User: The target is mannosyl-glycoprotein endo-beta-N-acetylglucosaminidase from Peptacetobacter: MFNKNNISGLSHTTKEELSFAVNKLKPNNALSNLTEYFLKAEKNYDINAVILLSIACLESNYGLSKLAKDKNNLFGIDARDSLQGKPNYGKDFETKEDCIDHAGHRLGMQYLKRDSKADWRYCGGKQDIYSVGKKWCTRTSWADSVLSVATRLEKAIEEYRGLEKVDYEKKYKELKSKLEELVKELEND

The starting nanobody, numbered sequentially along its chain, is: QVQLVESGGGLVQAGGSLRLSCGASGTDFSIYIMGWYRQASGKQRELVASITAGGSTEYADSVKGRFTISRDNAKNTVYLQMNSLKPEDTAVYYCKAKRWKSGKEYDYWGQGTQVTVSS

Here is the predicted structure of the unmutated complex.
Amino acid sequence: MFNKNNISGLSHTTKEELSFAVNKLKPNNALSNLTEYFLKAEKNYDINAVILLSIACLESNYGLSKLAKDKNNLFGIDARDSLQGKPNYGKDFETKEDCIDHAGHRLGMQYLKRDSKADWRYCGGKQDIYSVGKKWCTRTSWADSVLSVATRLEKAIEEYRGLEKVDYEKKYKELKSKLEELVKELEND
Amino acid sequence: QVQLVESGGGLVQAGGSLRLSCGASGTDFSIYIMGWYRQASGKQRELVASITAGGSTEYADSVKGRFTISRDNAKNTVYLQMNSLKPEDTAVYYCKAKRWKSGKEYDYWGQGTQVTVSS
């Protein structure tokens, strides 16, 4: 679903799988109804949706942080320590969707793809979570924290897929039984 | 603010090639999904090809293997390379830029360029 050495890869997930997983990790989150927008950013900007969602979970306490509530800011964008307590602490977004799109573009098109010689702030084509973490955040544990959330989301998605398989098998058996009944009725006519 | 200007249309014999260009101005081109649409006389406008900011492409079945969409973000330009042209490809070709903002989808269209394929 994700690769720590290349965070530009496809997640191969659905909005329903991601929603279930976030709800499993944090039942009272504010992200589970936004999971389609993480997949839209993945498609448009070539950024892994599980990784992008994991960063949002980590940075916003599953959408419950003050910045998330007040400014729709799920990623701590422009939340510099020097600005703490000031009106311009953290970038203001009109919607949480706009924040997800902004972060997806910044990571997928700028951090991962821009030439580091032209802009030292970006990773110069390095696509691993640790290289991104060095440019994104000053905390040395950031990349490991993101991967911990991503691993927990992946495990929850695997659980969801197991439940879904059982449900499809049940529906198949029910439909097969109904079809067999109908064939018998037609033969006895 | 977004302006799209198509070029490269014209008259070509069947089996020939044309390259359409769409220049975009007034914004950061790299945040848009770009596309080419066409409208033949008396028909509805249809998708020909699209390309995401990250470079993923989609094509109408009728043009797969013949047409190639590409983009150059440094030049703010999207291209449609049209090979093995058929009379059925005759249409006005439109460039489109699409973006999501604030829960809404915004579409920007060019004025179109005529492509005519003679038999």

Advisor: All the structures and changes in binding described here are computed predictions rather than measurements.

User: What happens on changing the binder's isoleucine 33 to leucine?

Advisor: Predicted affinity falls sharply, so the starting design remains the reference, the best design so far. Ile33, in the CDR1 loop, rests against the target's Asn44, but with leucine no reliable binding pose emerges. The two side chains are the same size and branch differently, which suggests that shape matters here.

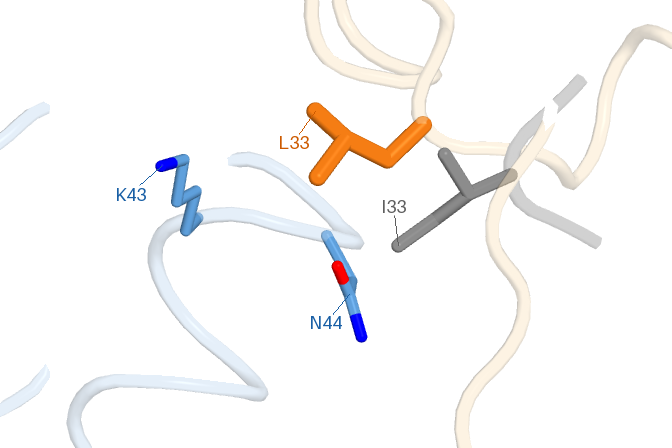
Isoleucine 33 to leucine is shown with the old side chain in gray, the new one in orange and the target's Lys43 and Asn44 in blue. Each close-up shows one of several predicted models, with close polar atoms joined by dashes; a bond that most other predictions lack is treated as absent in the text.

User: What about serine 30 to isoleucine together with arginine 99 to lysine?

Advisor: The pair is predicted to impair binding severely. In the reference, Ser30 in CDR1 hydrogen-bonds to the target's His105, while Arg99 in CDR3 only grazes the target's Asp101. The variant cannot be placed with confidence. Isoleucine has no hydroxyl to keep the hydrogen bond, a plausible cause, though the effects of the two edits cannot be separated.

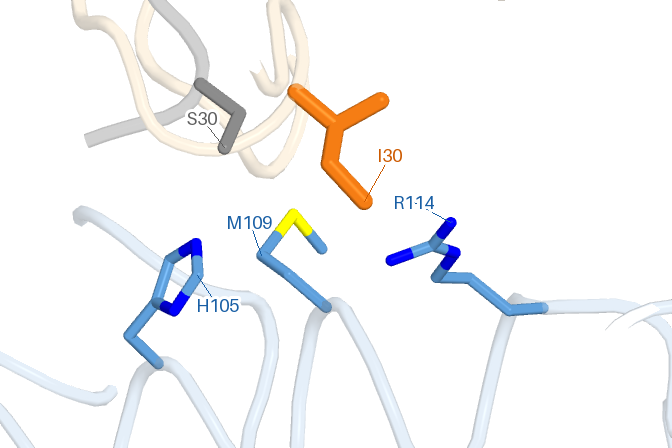
Serine 30 to isoleucine is shown with the target's His105, Met109 and Arg114.

User: How does isoleucine 31 to threonine fare?

Advisor: It brings a large drop in predicted affinity. Ile31 in CDR1 lies against the target's His105, and with threonine the binder's position becomes uncertain. Threonine is smaller and more polar, so it may offer too little hydrocarbon surface to the histidine ring.

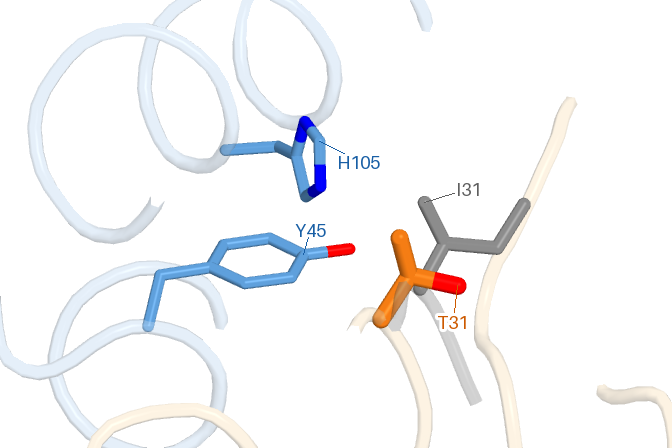
Isoleucine 31 to threonine appears with the target's Tyr45 and His105.

User: And serine 30 to histidine?

Advisor: Predicted affinity falls far below that of the reference. The edit replaces the small hydroxyl that bonds to the target's His105, and leaves no dependable pose. Histidine can form hydrogen bonds too, but its ring probably puts the bonding atoms at an unsuitable distance or angle.

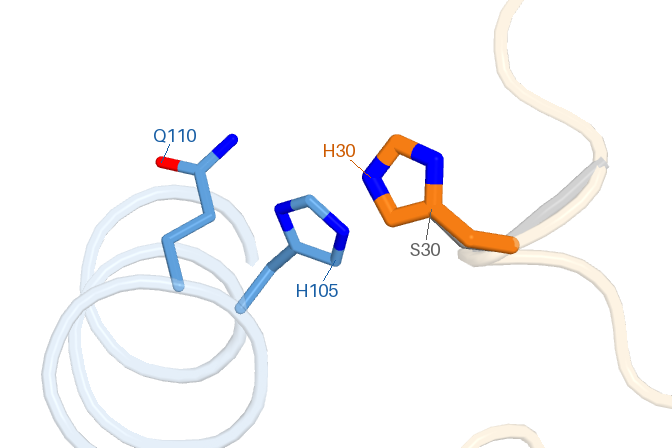
Serine 30 to histidine is laid onto the reference pose, with the target's His105 and Gln110.

User: In CDR3, what does serine 102 to asparagine do?

Advisor: It is predicted to impair binding greatly. Ser102 hydrogen-bonds to the target's Glu94 and Asp98, and its backbone also bonds to Asp98. The variant gives no trustworthy interface to compare. A hydroxyl is a good donor to acidic side chains, and the longer amide may not fit the same close arrangement.

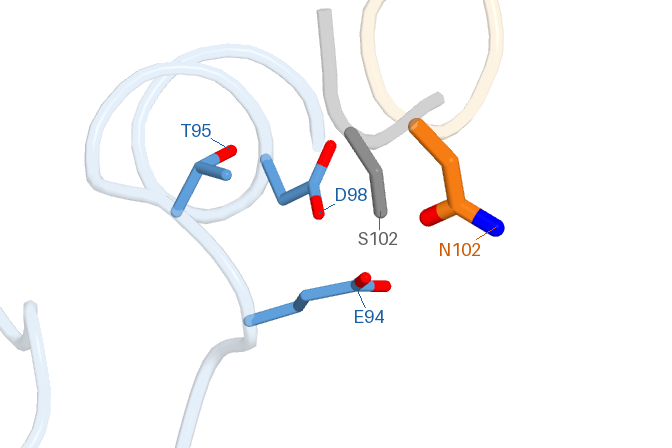
Serine 102 to asparagine is drawn with the target's Glu94, Thr95 and Asp98.

User: Suppose a variant combines glycine 54 to arginine with tryptophan 100 to tyrosine.

Advisor: Its predicted affinity falls steeply. Gly54 in CDR2 makes a backbone-to-backbone hydrogen bond with the target's Asn44, and Trp100 in CDR3 leans on the target's Lys40. With both replaced, the binder finds no convincing placement. Glycine allows backbone shapes that other residues resist, so arginine may distort CDR2, but the tyrosine could also contribute.

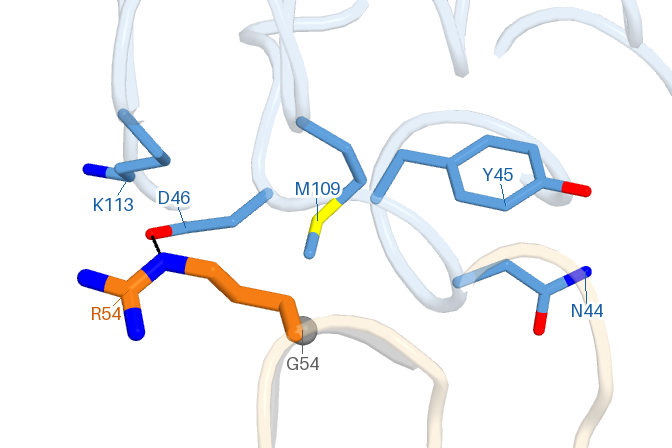
Glycine 54 to arginine is shown with the target's Asn44, Tyr45, Asp46, Met109 and Lys113.

User: What comes of isoleucine 33 to glycine?

Advisor: This edit is predicted to impair binding heavily. It removes the side chain that meets the target's Asn44, and the pose becomes unreliable. Since leucine also fares poorly, the position seems to need both the bulk and the particular shape of isoleucine.

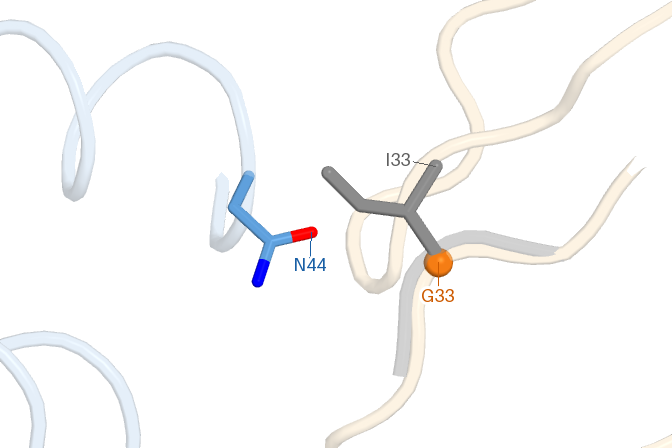
Isoleucine 33 to glycine is overlaid on the reference pose, with the target's Asn44.

User: How about serine 30 to tyrosine?

Advisor: Predicted affinity falls a long way, and the complex is too uncertain to assign contacts. Tyrosine keeps a hydroxyl but carries it beyond a rigid ring, probably too far out to reproduce serine's bond to the target's His105.

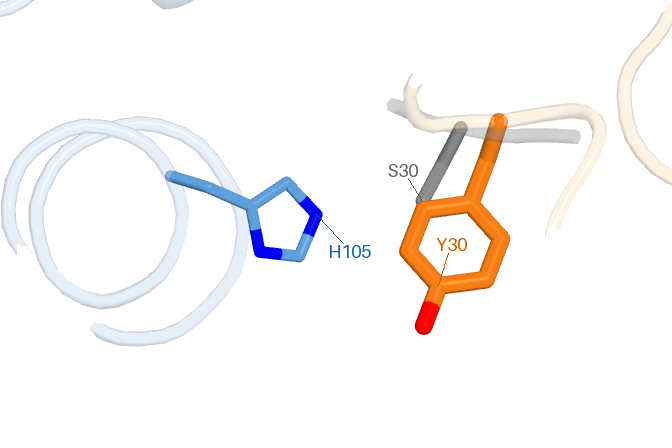
Serine 30 to tyrosine appears with the target's His105.

User: What is the effect of isoleucine 31 to arginine?

Advisor: Predicted affinity rises, and this variant becomes the reference. Arg31 still lies against the target's His105 and adds a hydrogen bond, involving backbone, to the target's Asn44. Arginine's long hydrocarbon stem may supply the packing surface that threonine lacks, while the added bond plausibly steadies CDR1.

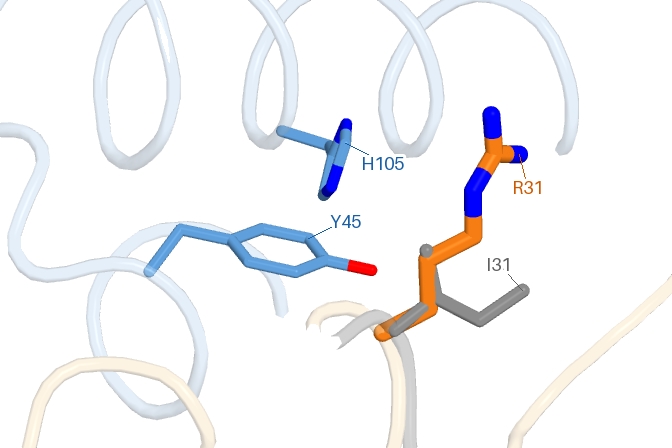
Isoleucine 31 to arginine is drawn with the target's Tyr45 and His105.

User: With Arg31 carried forward, what about threonine 52 to isoleucine plus glycine 103 to phenylalanine?

Advisor: Together they are predicted to impair binding substantially. Thr52 in CDR2 sits against the target's Lys43 and Asn44, and the backbone of Gly103 in CDR3 bonds to the target's Glu97. No credible pose remains after the edits. Both add hydrophobic bulk beside polar target residues, and either could be responsible.

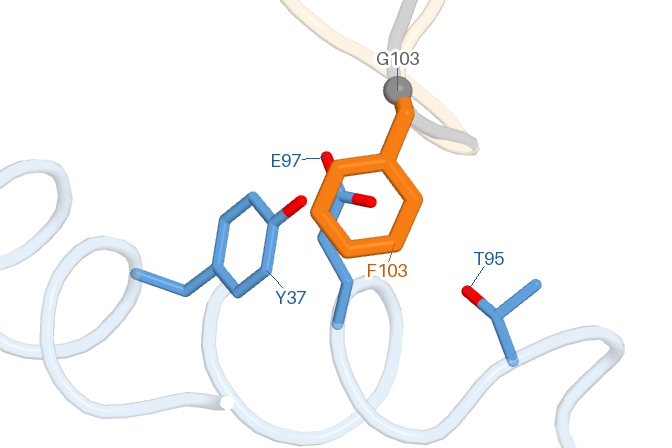
Glycine 103 to phenylalanine is laid onto the reference pose, with the target's Tyr37, Thr95 and Glu97.

User: And serine 56 to arginine with tryptophan 100 to arginine?

Advisor: This pair is predicted to improve binding, so both edits join the reference. Ser56 in CDR2 only brushes the target's Asp46, whereas Arg56 forms a salt bridge with it and rests on the target's Leu10. Arg100 gives up tryptophan's packing against the target's Lys40 to lie along the target's Glu97 and form a salt bridge there. The binder's Glu58 also regains a salt bridge with the target's Lys43 that is present in the starting design.

Arg100 does sit near Lys40, another positive charge. Pairing with the acidic residues appears to outweigh that repulsion, although neither edit can be credited alone.

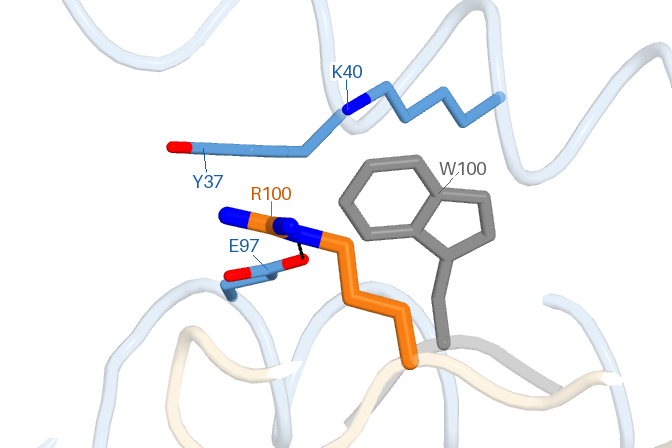
Tryptophan 100 to arginine is shown with the target's Tyr37, Lys40 and Glu97.

User: What does threonine 52 to asparagine do?

Advisor: Predicted affinity falls markedly. In the current reference, Thr52 hydrogen-bonds to the backbone of the target's Lys43 and nestles against both Lys43 and Asn44. The variant has no well-defined pose. Asparagine is polar too, but may be unable to match threonine's compact combination of a hydroxyl for bonding and a methyl for packing.

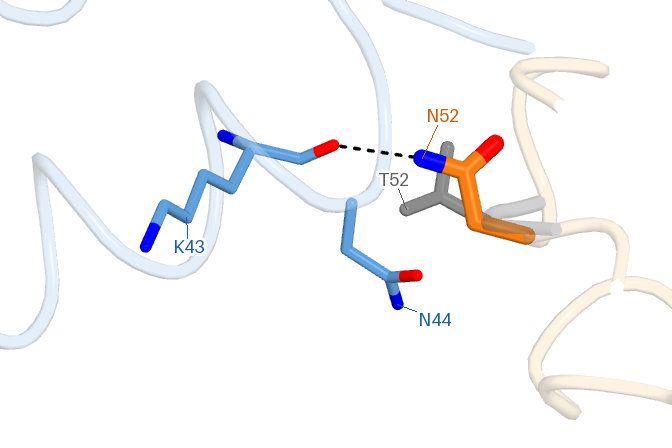
Threonine 52 to asparagine appears with the target's Lys43 and Asn44.

User: How does a variant with serine 30 to tyrosine and arginine 56 to isoleucine compare?

Advisor: It is predicted to impair binding, so the reference stands. Tyr30 touches the target's His105 without serine's hydrogen bond. Ile56 lies against the target's Lys43, giving up the Asp46 salt bridge and the Leu10 contact. Elsewhere, the binder's Arg31 and Ala53 lose backbone hydrogen bonding to the target's Asn44, and Ala53 also loses its packing there. Trading polar bonds for packing seems a poor exchange, though each edit's share is unknown.

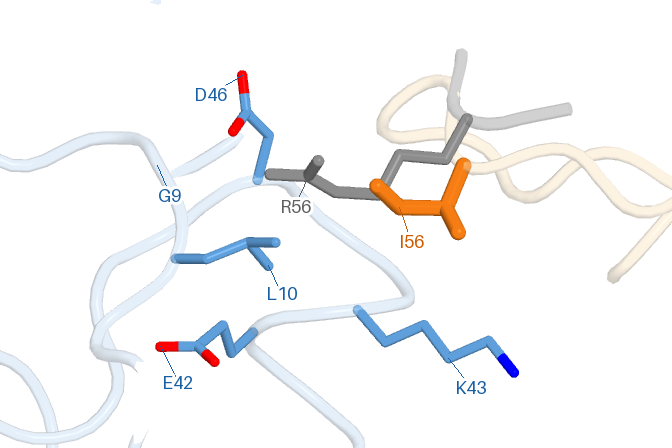
Arginine 56 to isoleucine is drawn with the target's Gly9, Leu10, Glu42, Lys43 and Asp46.

User: What about aspartate 28 to asparagine?

Advisor: A large fall in predicted affinity follows, and the binder's placement is unresolved. Asp28 in CDR1 makes only glancing contact with the target's His105, so the contacts do not explain this result.

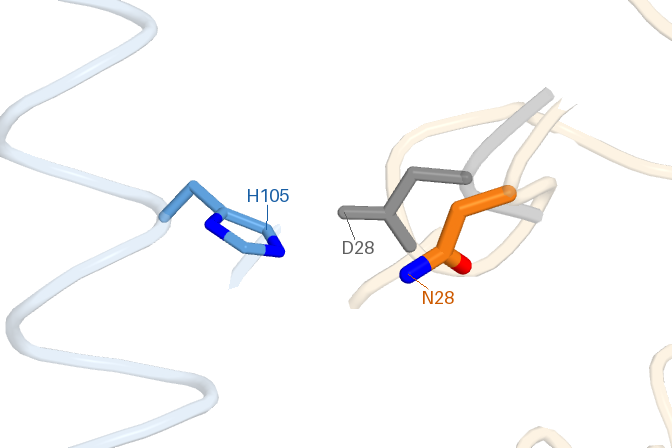
Aspartate 28 to asparagine is overlaid on the reference pose, with the target's His105.

User: And threonine 52 to leucine?

Advisor: Leucine is predicted to impair binding badly, with no reliable pose to inspect. Its side chain cannot make threonine's hydrogen bond to the backbone of the target's Lys43. Every replacement tried here, polar or not, is larger than threonine, so space beside the target's Lys43 and Asn44 may also be limited.

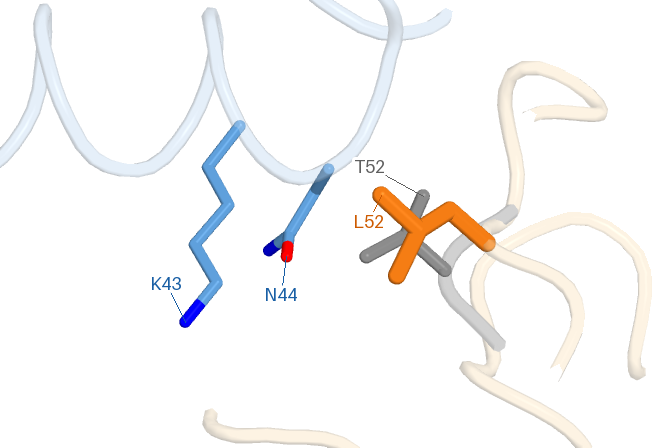
Threonine 52 to leucine is shown with the target's Lys43 and Asn44.

User: What happens with aspartate 28 to glutamine?

Advisor: Predicted affinity falls drastically, and the pose is in doubt. Aspartate's faint contact with the target's His105 again offers no explanation. Both amide replacements remove a negative charge, which might help to shape CDR1, but that is conjecture.

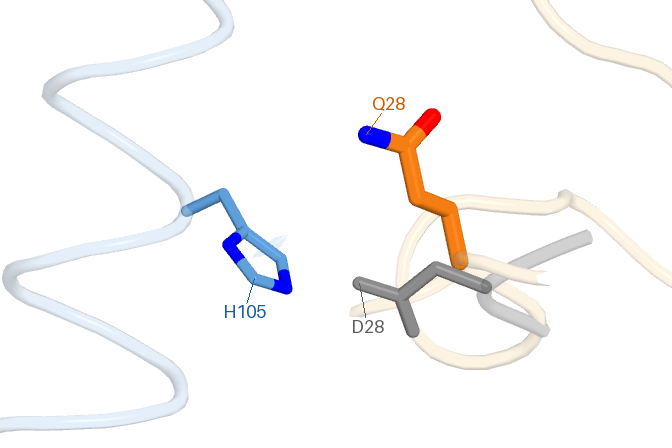
Aspartate 28 to glutamine is laid onto the reference pose, with the target's His105.

User: How does serine 30 to threonine fare?

Advisor: Predicted affinity rises, making this variant the reference. Thr30 keeps the hydrogen bond to the target's His105 and adds packing against the target's Met109, while the binder's Arg56 gains contact with the target's Lys43. In exchange, Arg31 loses its hydrogen bonds to the target's Asn44 and His102, and Ala53 loses part of its bonding to Asn44.

Unlike isoleucine, histidine or tyrosine, threonine holds a hydroxyl at the same reach as serine. That probably lets it preserve the bond while its extra methyl meets the hydrophobic methionine.

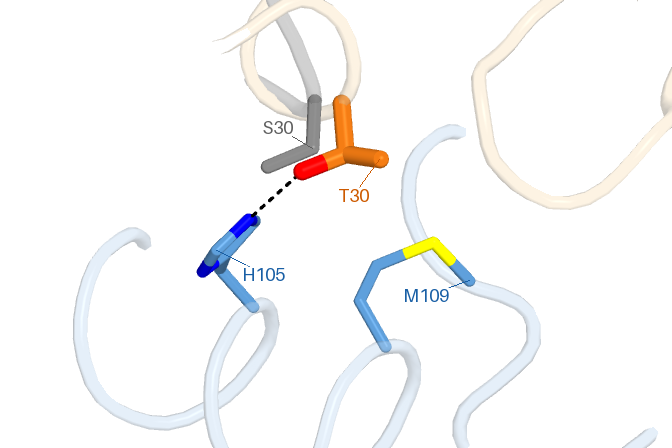
Serine 30 to threonine appears with the target's His105 and Met109.

User: Which design is best overall?

Advisor: It is the one carrying serine 30 to threonine, isoleucine 31 to arginine, serine 56 to arginine and tryptophan 100 to arginine. Its predicted affinity is far above that of the starting design, although confidence in the modelled interface is only moderate.

Its sequence is: QVQLVESGGGLVQAGGSLRLSCGASGTDFTRYIMGWYRQASGKQRELVASITAGGRTEYADSVKGRFTISRDNAKNTVYLQMNSLKPEDTAVYYCKAKRRKSGKEYDYWGQGTQVTVSS

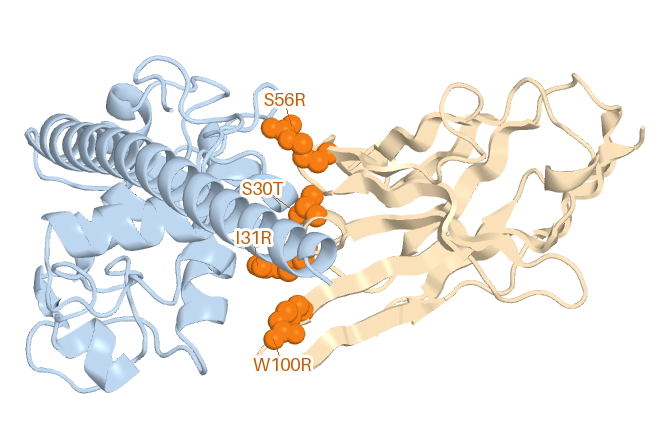
The whole final complex shows the target in pale blue and the binder in pale orange, with side chains that differ from the start as orange spheres.

User: What does this target want from a binder?

Advisor: The predictions favor a close fit around the target's Lys43 and Asn44. The binder supplies it through the backbone hydrogen bonds of Ala53 and Gly54, a compact hydroxyl-bearing threonine at 52 and isoleucine's shape at 33. Facing the target's His105, they favor a short hydroxyl side chain at 30, preferably threonine, and a side chain long enough to pack at 31, preferably arginine.

Around that core, they favor complementary charges and hydrogen bonds. The binder's Arg56 and Arg100, introduced together, pair with the target's Asp46 and Glu97, its Glu58 pairs with the target's Lys43, and its small Ser102 bonds to the target's Glu94 and Asp98.

The predictions argue against rings at binder position 30, larger side chains at 52 or 102, and replacing Asp28 with a neutral amide. Bulky replacements for Gly54 and Gly103 are also suspect, though the evidence comes only from paired edits.